# Notes on a Helical Binder for a Coiled-Coil Hairpin

The target is the CT398-like coiled coil hairpin domain-containing protein from Planctomycetaceae bacterium; the sequence shown may be one domain of it. The site poses a mixed chemical problem. On the target's helices, a greasy strip of I110, I111 and L114 is hemmed in by acids: E107, D108, E115 and E118, with D60 across the way. R56 adds a lone positive charge, and S104, N63 and Q121 add polar groups. A binder has to cover the grease and answer the charges from one surface.

The structures here, and every verdict on binding, are computed; none is measured.

Target sequence: MAEGLDLPQLHSLLRQLHGVQDELASGPRQIKIREKRIAAAEQLVVERSQELTQTRADADGKNLDLKTKEQDLHKLRGKLNAASTNREYEILQGQIEADTVAKSVLEDEIIEALERAELIQQEIVKAKEAVVQLNEQLKTFTADFEAKLPGLQSKKAELEKQLAEAEKPIPGNIKDHYQRIRVAHGADALACADTGSCSECFVNITTQNKVLLNSGNALLCPSCGRLLYVTGKR

Starting binder: GGIPPGMTPEEAEKMRLEERIKRLKLKIYNKKYEVWRLQEKQAAEPSPEIEAEIAQLKKEIAEAQKELAEVEKKLAA

Structure prediction before any mutation:
Amino acid sequence: MAEGLDLPQLHSLLRQLHGVQDELASGPRQIKIREKRIAAAEQLVVERSQELTQTRADADGKNLDLKTKEQDLHKLRGKLNAASTNREYEILQGQIEADTVAKSVLEDEIIEALERAELIQQEIVKAKEAVVQLNEQLKTFTADFEAKLPGLQSKKAELEKQLAEAEKPIPGNIKDHYQRIRVAHGADALACADTGSCSECFVNITTQNKVLLNSGNALLCPSCGRLLYVTGKR
Amino acid sequence: GGIPPGMTPEEAEKMRLEERIKRLKLKIYNKKYEVWRLQEKQAAEPSPEIEAEIAQLKKEIAEAQKELAEVEKKLAA
């Protein structure tokens, strides 16, 4: 009594239900991913702001050193003007030359630090813009998903009802097995055998079983246990 | 005096221009940082005085940037 059993339809209903269930689960999953992206962008603002503060503090420290070096040079030039021997003059001139080089190095280091600080400022601006854009995208995504939700829930309920009707003709002798493989494999509990092999495990179907399938009998794949069907589309 | 031994007047002028460039860069970057600090303060607690100070600093930055470009042009010639 396999009359009324439509395994291609049953398989189609299982796939459609799986698709709706995936779509329902995807909304919350996507919200969580987007929230993580926002948190990462917010953390980047914090980290770059801390780096900016430190880079600027280092430059300020070097500015203070530069000011001290300039004061030292002023004093040395005064001593040079008062030098009374050629040896004293030569020692002071050497010290002035060394400090002038050190001053130039400090200036270069300060400029490099300030150039880095400006790059960090640009990164902070980009990160703050990203936080704004990601929050707007999350708000839009959430509103769109919530608008779809009642329709998806209604379609799920309709497919569940059609599936219950399509499952009623399953013969009692295989019903427990079908329910078990449906729990284990979902939509993949059924396998098309139009090519002459199971579409899920790829084991060839015997000539005897092909005859039975073409006669409309419900068969389990002897290898994987999935419920076999044919449509006649070879 | 003023010119180190073995240095031509052309080499001395190049050194003056290079030093002027460093001083202008330091001025520009320090003023840009002060604008950043004031913009943070303005966002937290808006004030017409802070807004005016930002505008004045931006004007000073633009003037220093123009002078920097002129000095860089002289050095390249």

The starting binder is a 77-residue minibinder that meets the target through its first helix. Its K22 pairs with the target's D108, K32 with E118 and E40 with K128, while L26, Y29 and W36 supply much of the packing. Its E19 sits near the target's E107, a like-charge pairing. Residue numbers run sequentially along each chain. Each variant below is built on the best design so far and compared with it.

1. The first substitution is G to S at position 2, in the loop ahead of the binder's helix. When you put it into the binder, affinity for the target is predicted to hold, and the starting design remains the best so far. Neither glycine nor serine reaches the target in the models. The likely reason for the flat result is simply distance: a small polar side chain out here has nothing to bond to. The binder's R23 also loses its proximity to the target's K103, with no visible benefit.

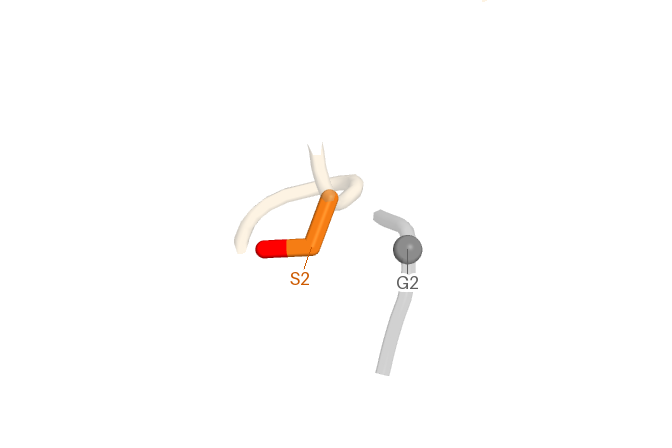
Close-up of G to S at position 2, with the old side chain in gray and the new one in orange, the old binder laid onto the new pose, and no target residue close enough to be drawn. These views use one predicted model apiece and draw its polar contacts as dashes; the discussion ignores those that don't recur across predictions.

2. Next comes K to V at position 32, in the middle of the helix. For the binder in complex with the target, this variant is predicted to be a strongly affinity-reducing change, so it is not carried forward. In the best design so far, K32 forms a salt bridge with the target's E118. Valine has no charge to offer that acid, which probably accounts for part of the loss. The model no longer places the variant reliably, so valine's own contacts can't be read.

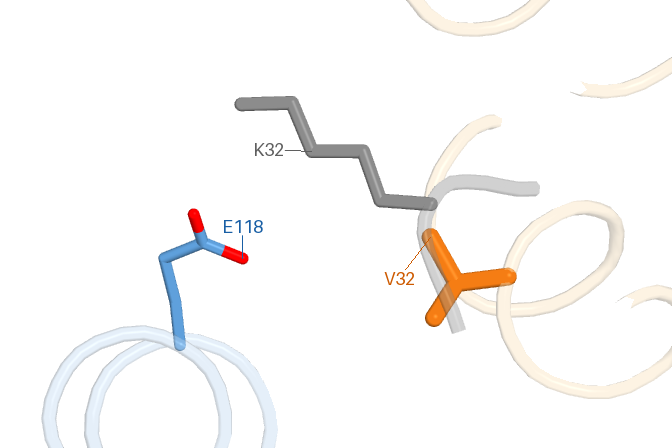
Close-up of K to V at position 32, with the target's E118.

3. Three substitutions arrive together: E to R at position 13, N to W at position 30, and W to Y at position 36. The binder bearing them is predicted to engage the target more tightly than the running best does, and it becomes the new best. Position 13 touches nothing before or after. At position 30, asparagine's hydrogen bond to R56 gives way to tryptophan packing on A59, N63, I110 and L114. At position 36, tryptophan's packing on L52, Q121 and I124 becomes tyrosine's on R56 and Q121. The binder also shifts, and its Y33 now packs on and hydrogen-bonds to D60. The added greasy cover at 30 is a plausible contributor, but the three edits can't be separated.

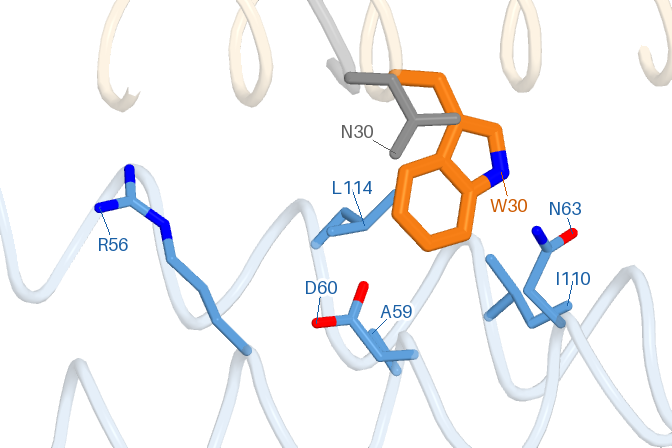
Close-up of N to W at position 30, with the target's R56, A59, D60, N63, I110 and L114.

4. This variant combines L to K at position 26, W to S at position 30, and Y to N at position 33. We'd expect its binding to be weaker than the running best's, and the best design so far stands. L26 packs on the target's E107, I110 and I111; lysine keeps only I111. Serine at 30 just grazes L114, where tryptophan covered four residues. N33 gives up D60 and R56 for a hydrogen bond to the backbone of L114, and the pose moves again. Polar side chains at 26 and 30 leave more of the greasy strip uncovered, which may be the cost, though the edits share the blame.

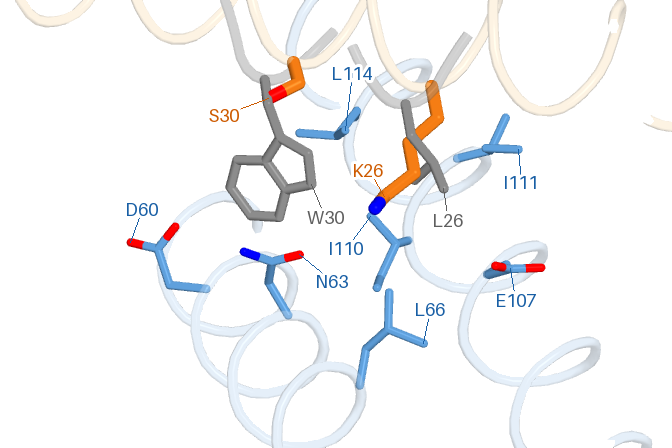
Close-up of L to K at position 26 and W to S at position 30, with the target's D60, N63, L66, E107, I110, I111 and L114.

5. Predicted effect on affinity, R to Q at position 23: beneficial. The variant becomes the new best. R23 lies one residue after K22 on the helix and, in the previous best, makes no lasting contact with the target. Glutamine there hydrogen-bonds to E107. With only one edit made, the gain belongs to this position, and a neutral side chain that can hydrogen-bond to an acid is a reasonable explanation.

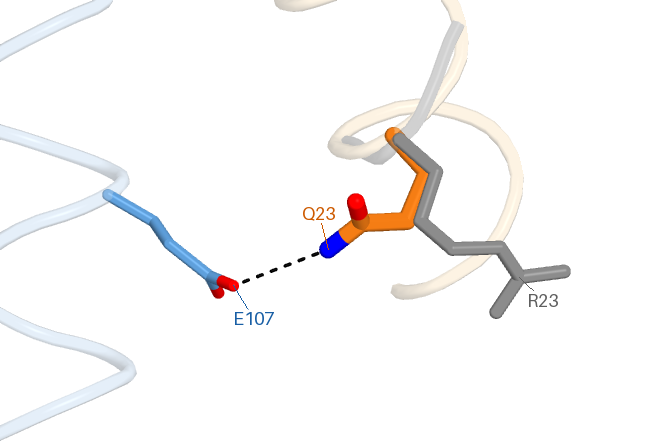
Close-up of R to Q at position 23, with the target's E107.

6. Now Y to M at position 33. When you put this into the binder, affinity for the target is expected to hold, and the best design so far is unchanged. Y33 packs on R56 and D60 and hydrogen-bonds to D60; methionine keeps only the packing on R56. Small gains appear nearby, with K32 packing on E118 and Y36 on L52. These may offset the lost hydrogen bond.

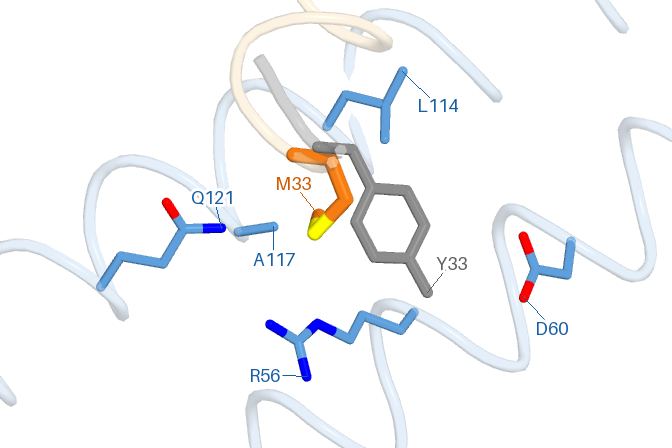
Close-up of Y to M at position 33, with the target's R56, D60, L114, A117 and Q121.

7. The next substitution is Y to L at position 29, facing the greasy strip. For the binder in complex with the target, this is predicted to be an affinity-enhancing change, and the variant becomes the new best. Y29 packs on L114 and E115 and hydrogen-bonds to E115. Leucine drops that hydrogen bond but adds I111 to the packing. A compact, greasy side chain probably suits I111 and L114 better than a larger one carrying a hydroxyl. Nearby, K22 gains a hydrogen bond to the backbone of S104 but, like K25, stops packing on I111.

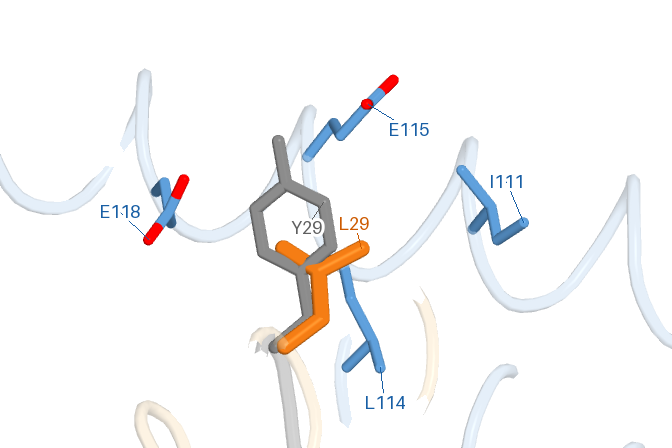
Close-up of Y to L at position 29, with the target's I111, L114, E115 and E118.

8. Three changes come together: L to I at position 26, W to M at position 30, and Y to Q at position 36. The binder bearing them is predicted to engage the target less tightly than the running best does, so they are dropped. I26 keeps all of leucine's contacts. M30 holds on to L114 but loses A59, N63 and I110. Q36 trades packing on R56 and Q121 for a hydrogen bond to R56. Elsewhere, the binder's Q23 loses its hydrogen bond to E107 and K22 its salt bridge there. Those lost polar contacts may matter, but no single edit can be held responsible.

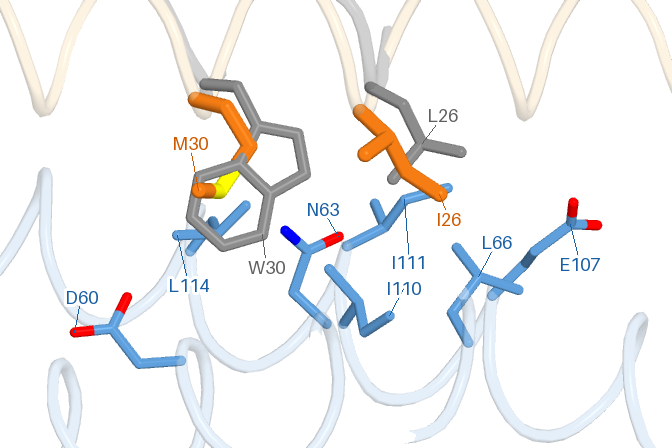
Close-up of L to I at position 26 and W to M at position 30, with the target's D60, N63, L66, E107, I110, I111 and L114.

9. Here the substitution is L to K at position 29. We'd expect binding to be much weaker than the running best's, and leucine stays. Lysine still packs on L114 and E115 but loses I111, and no salt bridge to E115 appears in the model. A charged group set against a greasy patch is the likely problem. A new salt bridge between the binder's E40 and the target's R56 does not rescue the prediction.

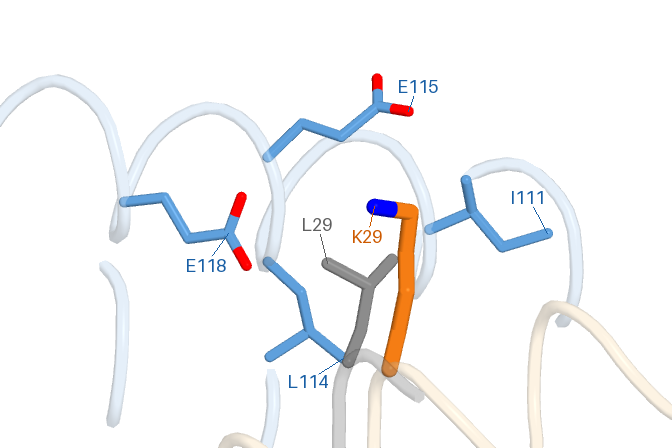
Close-up of L to K at position 29, with the target's I111, L114, E115 and E118.

10. Y to M at position 33 returns, this time with leucine at position 29. Predicted effect on affinity: none expected, so the best design so far stays. Methionine again keeps the packing on R56 and loses both contacts with D60. This time E40 gains a salt bridge with R56, while K32 stops packing on E118. Two backgrounds now give the same answer, which suggests that tyrosine's hydrogen bond is not essential.

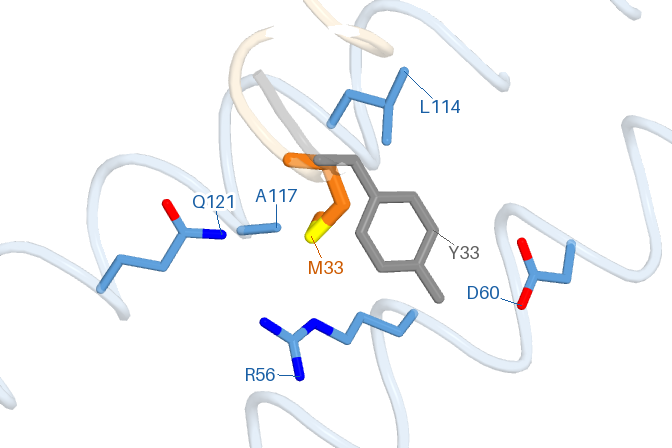
Close-up of Y to M at position 33, with the target's R56, D60, L114, A117 and Q121.

11. This variant carries K to H at position 22, K to R at position 32, and Y to D at position 33. When you put all three into the binder, affinity for the target is predicted to fall sharply, and none is kept. K22 bonds to S104 and forms salt bridges with E107 and D108; histidine merely brushes past E107, D108 and I111. R32 preserves both the packing and the salt bridge with E118. D33 exchanges the D60 contacts for a salt bridge with R56. Histidine is mostly uncharged near neutral pH, so weakened pairing with the acids is a fair suspicion, though not an isolated one.

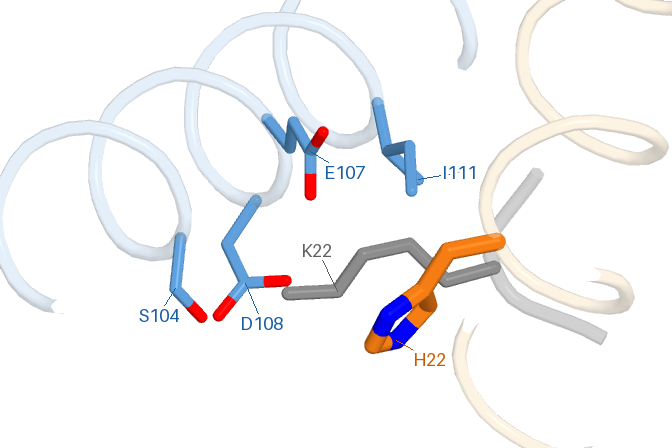
Close-up of K to H at position 22, with the target's S104, E107, D108 and I111.

12. The set is K to R at position 22, Y to S at position 33, and Y to D at position 36. For the binder in complex with the target, this variant is predicted to be an affinity-neutral change, and the best design so far stands. R22 keeps its packing on E107 and its salt bridge with D108, but loses the bonds to S104 and the salt bridge with E107. S33 touches nothing, and D36 only skims R56 and Q121. E40 gains a salt bridge with R56, and K25 packs on I111. The retained positive charge at 22 may help, but the contacts don't fully explain why so many losses cost so little.

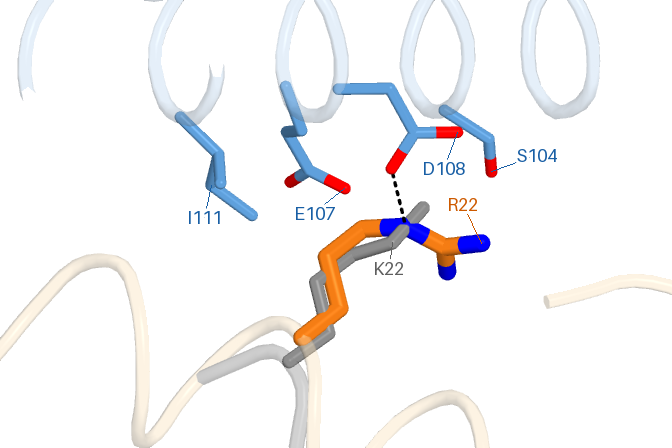
Close-up of K to R at position 22, with the target's S104, E107, D108 and I111.

13. Next are E to K at position 10, L to Y at position 29, and Y to M at position 36. The binder bearing them is predicted to engage the target less tightly than the running best does, so they are set aside. Position 10 is clear of the target throughout. Y29 retains leucine's packing on I111, L114 and E115 and even adds a hydrogen bond to E115, while M36 loses R56 but keeps Q121. The contacts don't account for the drop. It does agree with the earlier preference for leucine over tyrosine at 29.

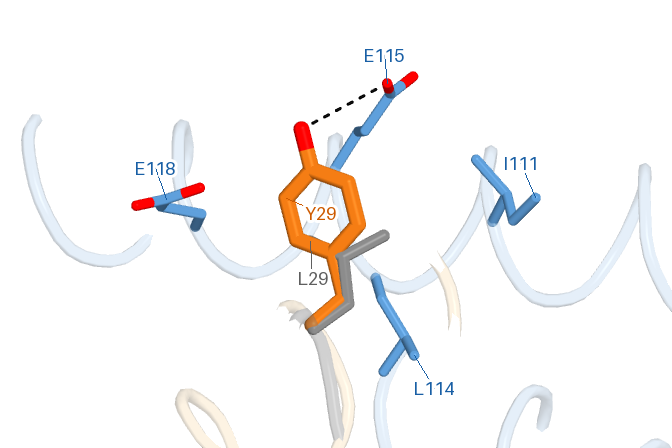
Close-up of L to Y at position 29, with the target's I111, L114, E115 and E118.

14. The single substitution is L to F at position 29. For this variant, we'd expect binding to be much weaker than the running best's, and leucine is retained. Phenylalanine packs on L114 and E115 but loses I111. It is as greasy as leucine, so greasiness alone is not enough here; the ring's greater bulk is the likelier obstacle.

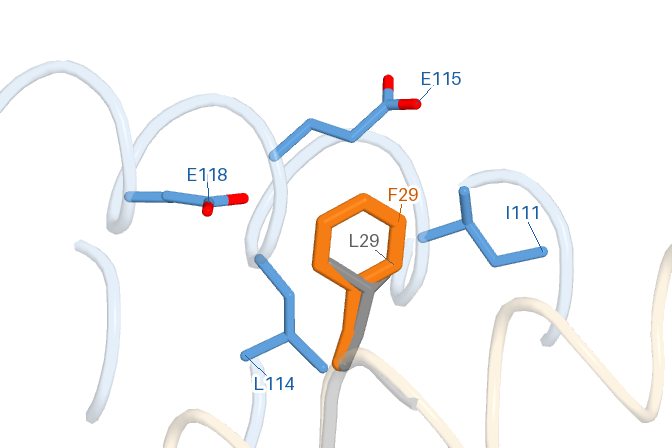
Close-up of L to F at position 29, with the target's I111, L114, E115 and E118.

15. Predicted effect on affinity, Y to R at position 33: none expected. The best design so far is unchanged. Arginine packs on R56, hydrogen-bonds to that residue's backbone and forms a salt bridge with D60. It also brings its positive charge close to that of R56. Attraction to D60 and repulsion from R56 may roughly cancel.

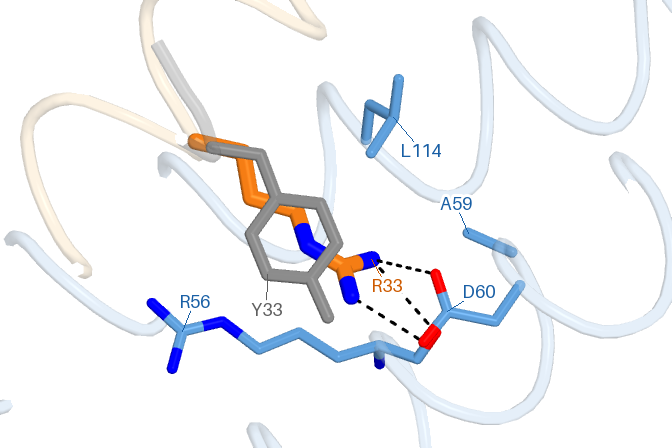
Close-up of Y to R at position 33, with the target's R56, A59, D60 and L114.

16. This variant joins K to L at position 25, L to I at position 26, and Y to H at position 36. When you put these into the binder, affinity for the target is predicted to fall, and the best design so far remains. L25 packs on I111, which K25 only skimmed. I26 loses I110 but keeps E107 and I111, and H36 gives up R56 while holding Q121. Q23's hydrogen bond to E107 disappears too, as it did the last time isoleucine sat at 26. That loss may contribute, but the edits can't be told apart.

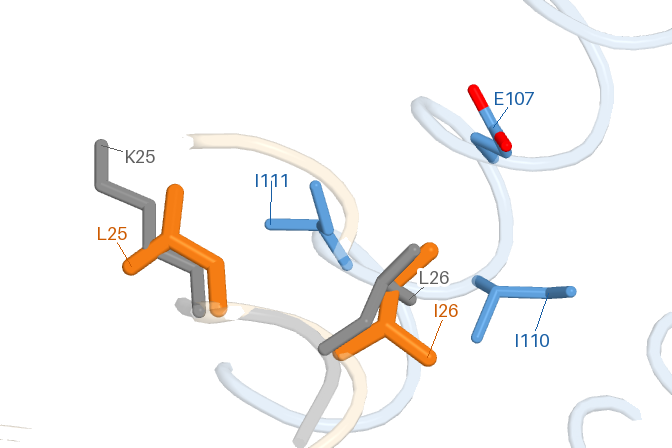
Close-up of L to I at position 26 and K to L at position 25, with the target's E107, I110 and I111.

17. Now W to L at position 30, alone. For the binder in complex with the target, this is predicted to be an affinity-neutral change, so tryptophan stays. Leucine keeps N63 and L114 but lets go of A59 and I110. Y33 picks up packing on L114, while K32 loses its packing on E118 and Y36 its packing on Q121. A smaller greasy side chain evidently still serves in the model, perhaps because it continues to cover L114.

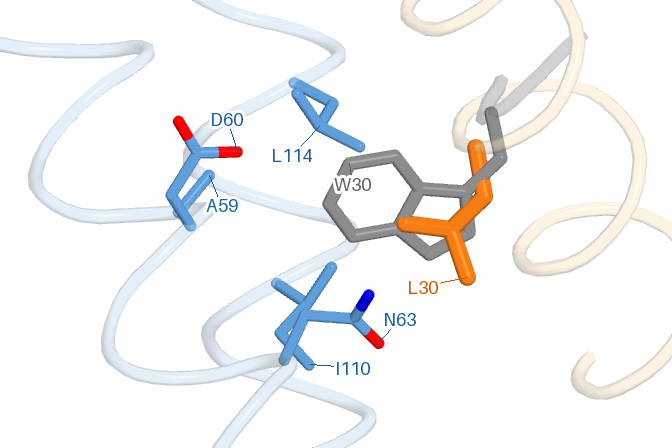
Close-up of W to L at position 30, with the target's A59, D60, N63, I110 and L114.

18. The last set is E to D at position 19, L to I at position 29, and Y to I at position 33. The binder bearing it is predicted to engage the target far less tightly than the running best does, and it is not adopted. D19 stays close to E107 with the same unfavorable charge. I29 keeps I111 and L114 but loses E115, and I33 swaps R56 and D60 for L114. K22 also loses its salt bridge with E107. That lost charge pairing may add to the cost, but the damage can't be assigned to one edit.

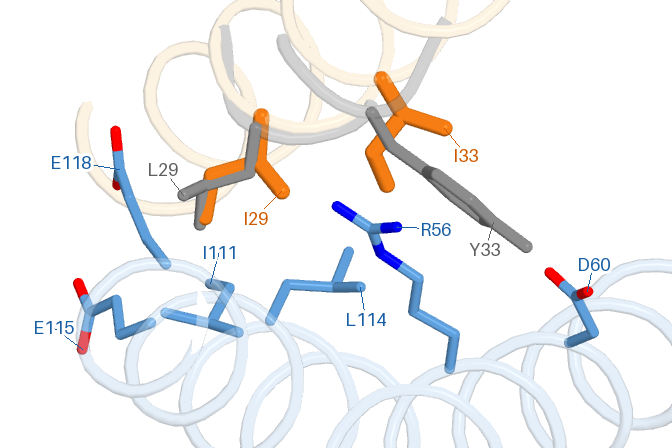
Close-up of L to I at position 29 and Y to I at position 33, with the target's R56, D60, I111, L114, E115 and E118.

The overall best is therefore the variant from paragraph 7. It differs from the start by E to R at 13, R to Q at 23, Y to L at 29, N to W at 30, and W to Y at 36, and its predicted binding is far stronger than the starting design's.

Final binder: GGIPPGMTPEEARKMRLEERIKQLKLKILWKKYEVYRLQEKQAAEPSPEIEAEIAQLKKEIAEAQKELAEVEKKLAA

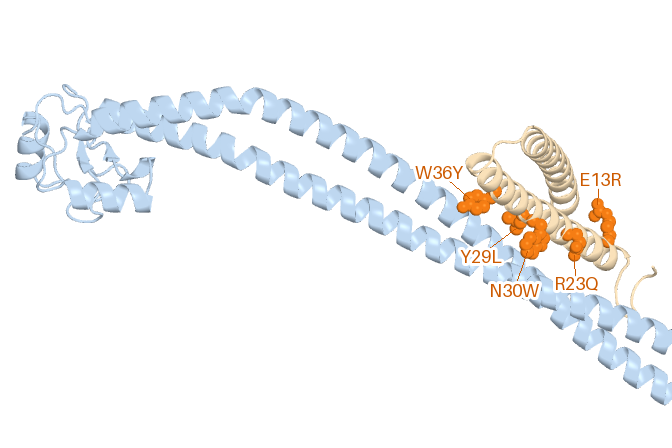
The whole final complex, with the target in pale blue, the binder in pale orange, and the side chains that differ from the start as orange spheres.

What does this target want from a binder? The predictions favor a helix with a greasy center and positive charges placed to meet the acids. Position 29 gives the clearest lesson: leucine, set against I111 and L114. Lysine and phenylalanine each fail there alone, and tyrosine and isoleucine appear only in weaker sets. Position 30 favors a greasy side chain. Tryptophan arrived with other edits, and leucine does about as well, while serine and methionine appear only in losing combinations. At position 26 leucine is the safe choice, though lysine and isoleucine were never tested alone.

For charge, the predictions favor a positive side chain at 22, facing E107 and D108, and at 32, facing E118. Losing the charge at 32 is costly by itself; the case at 22 rests on combined edits. Glutamine at 23, bonded to E107, is favored over arginine. Position 33 is forgiving, since methionine and arginine both match tyrosine there. Position 36 remains unsettled, because its replacements always came with other changes.

What to avoid follows from this: a charge or a bulky ring at 29, an uncharged residue at 32, and polar side chains where the greasy strip needs cover. The binder's E19 still sits beside the target's E107, and only another acid was tried there, so that like-charge contact remains an open question.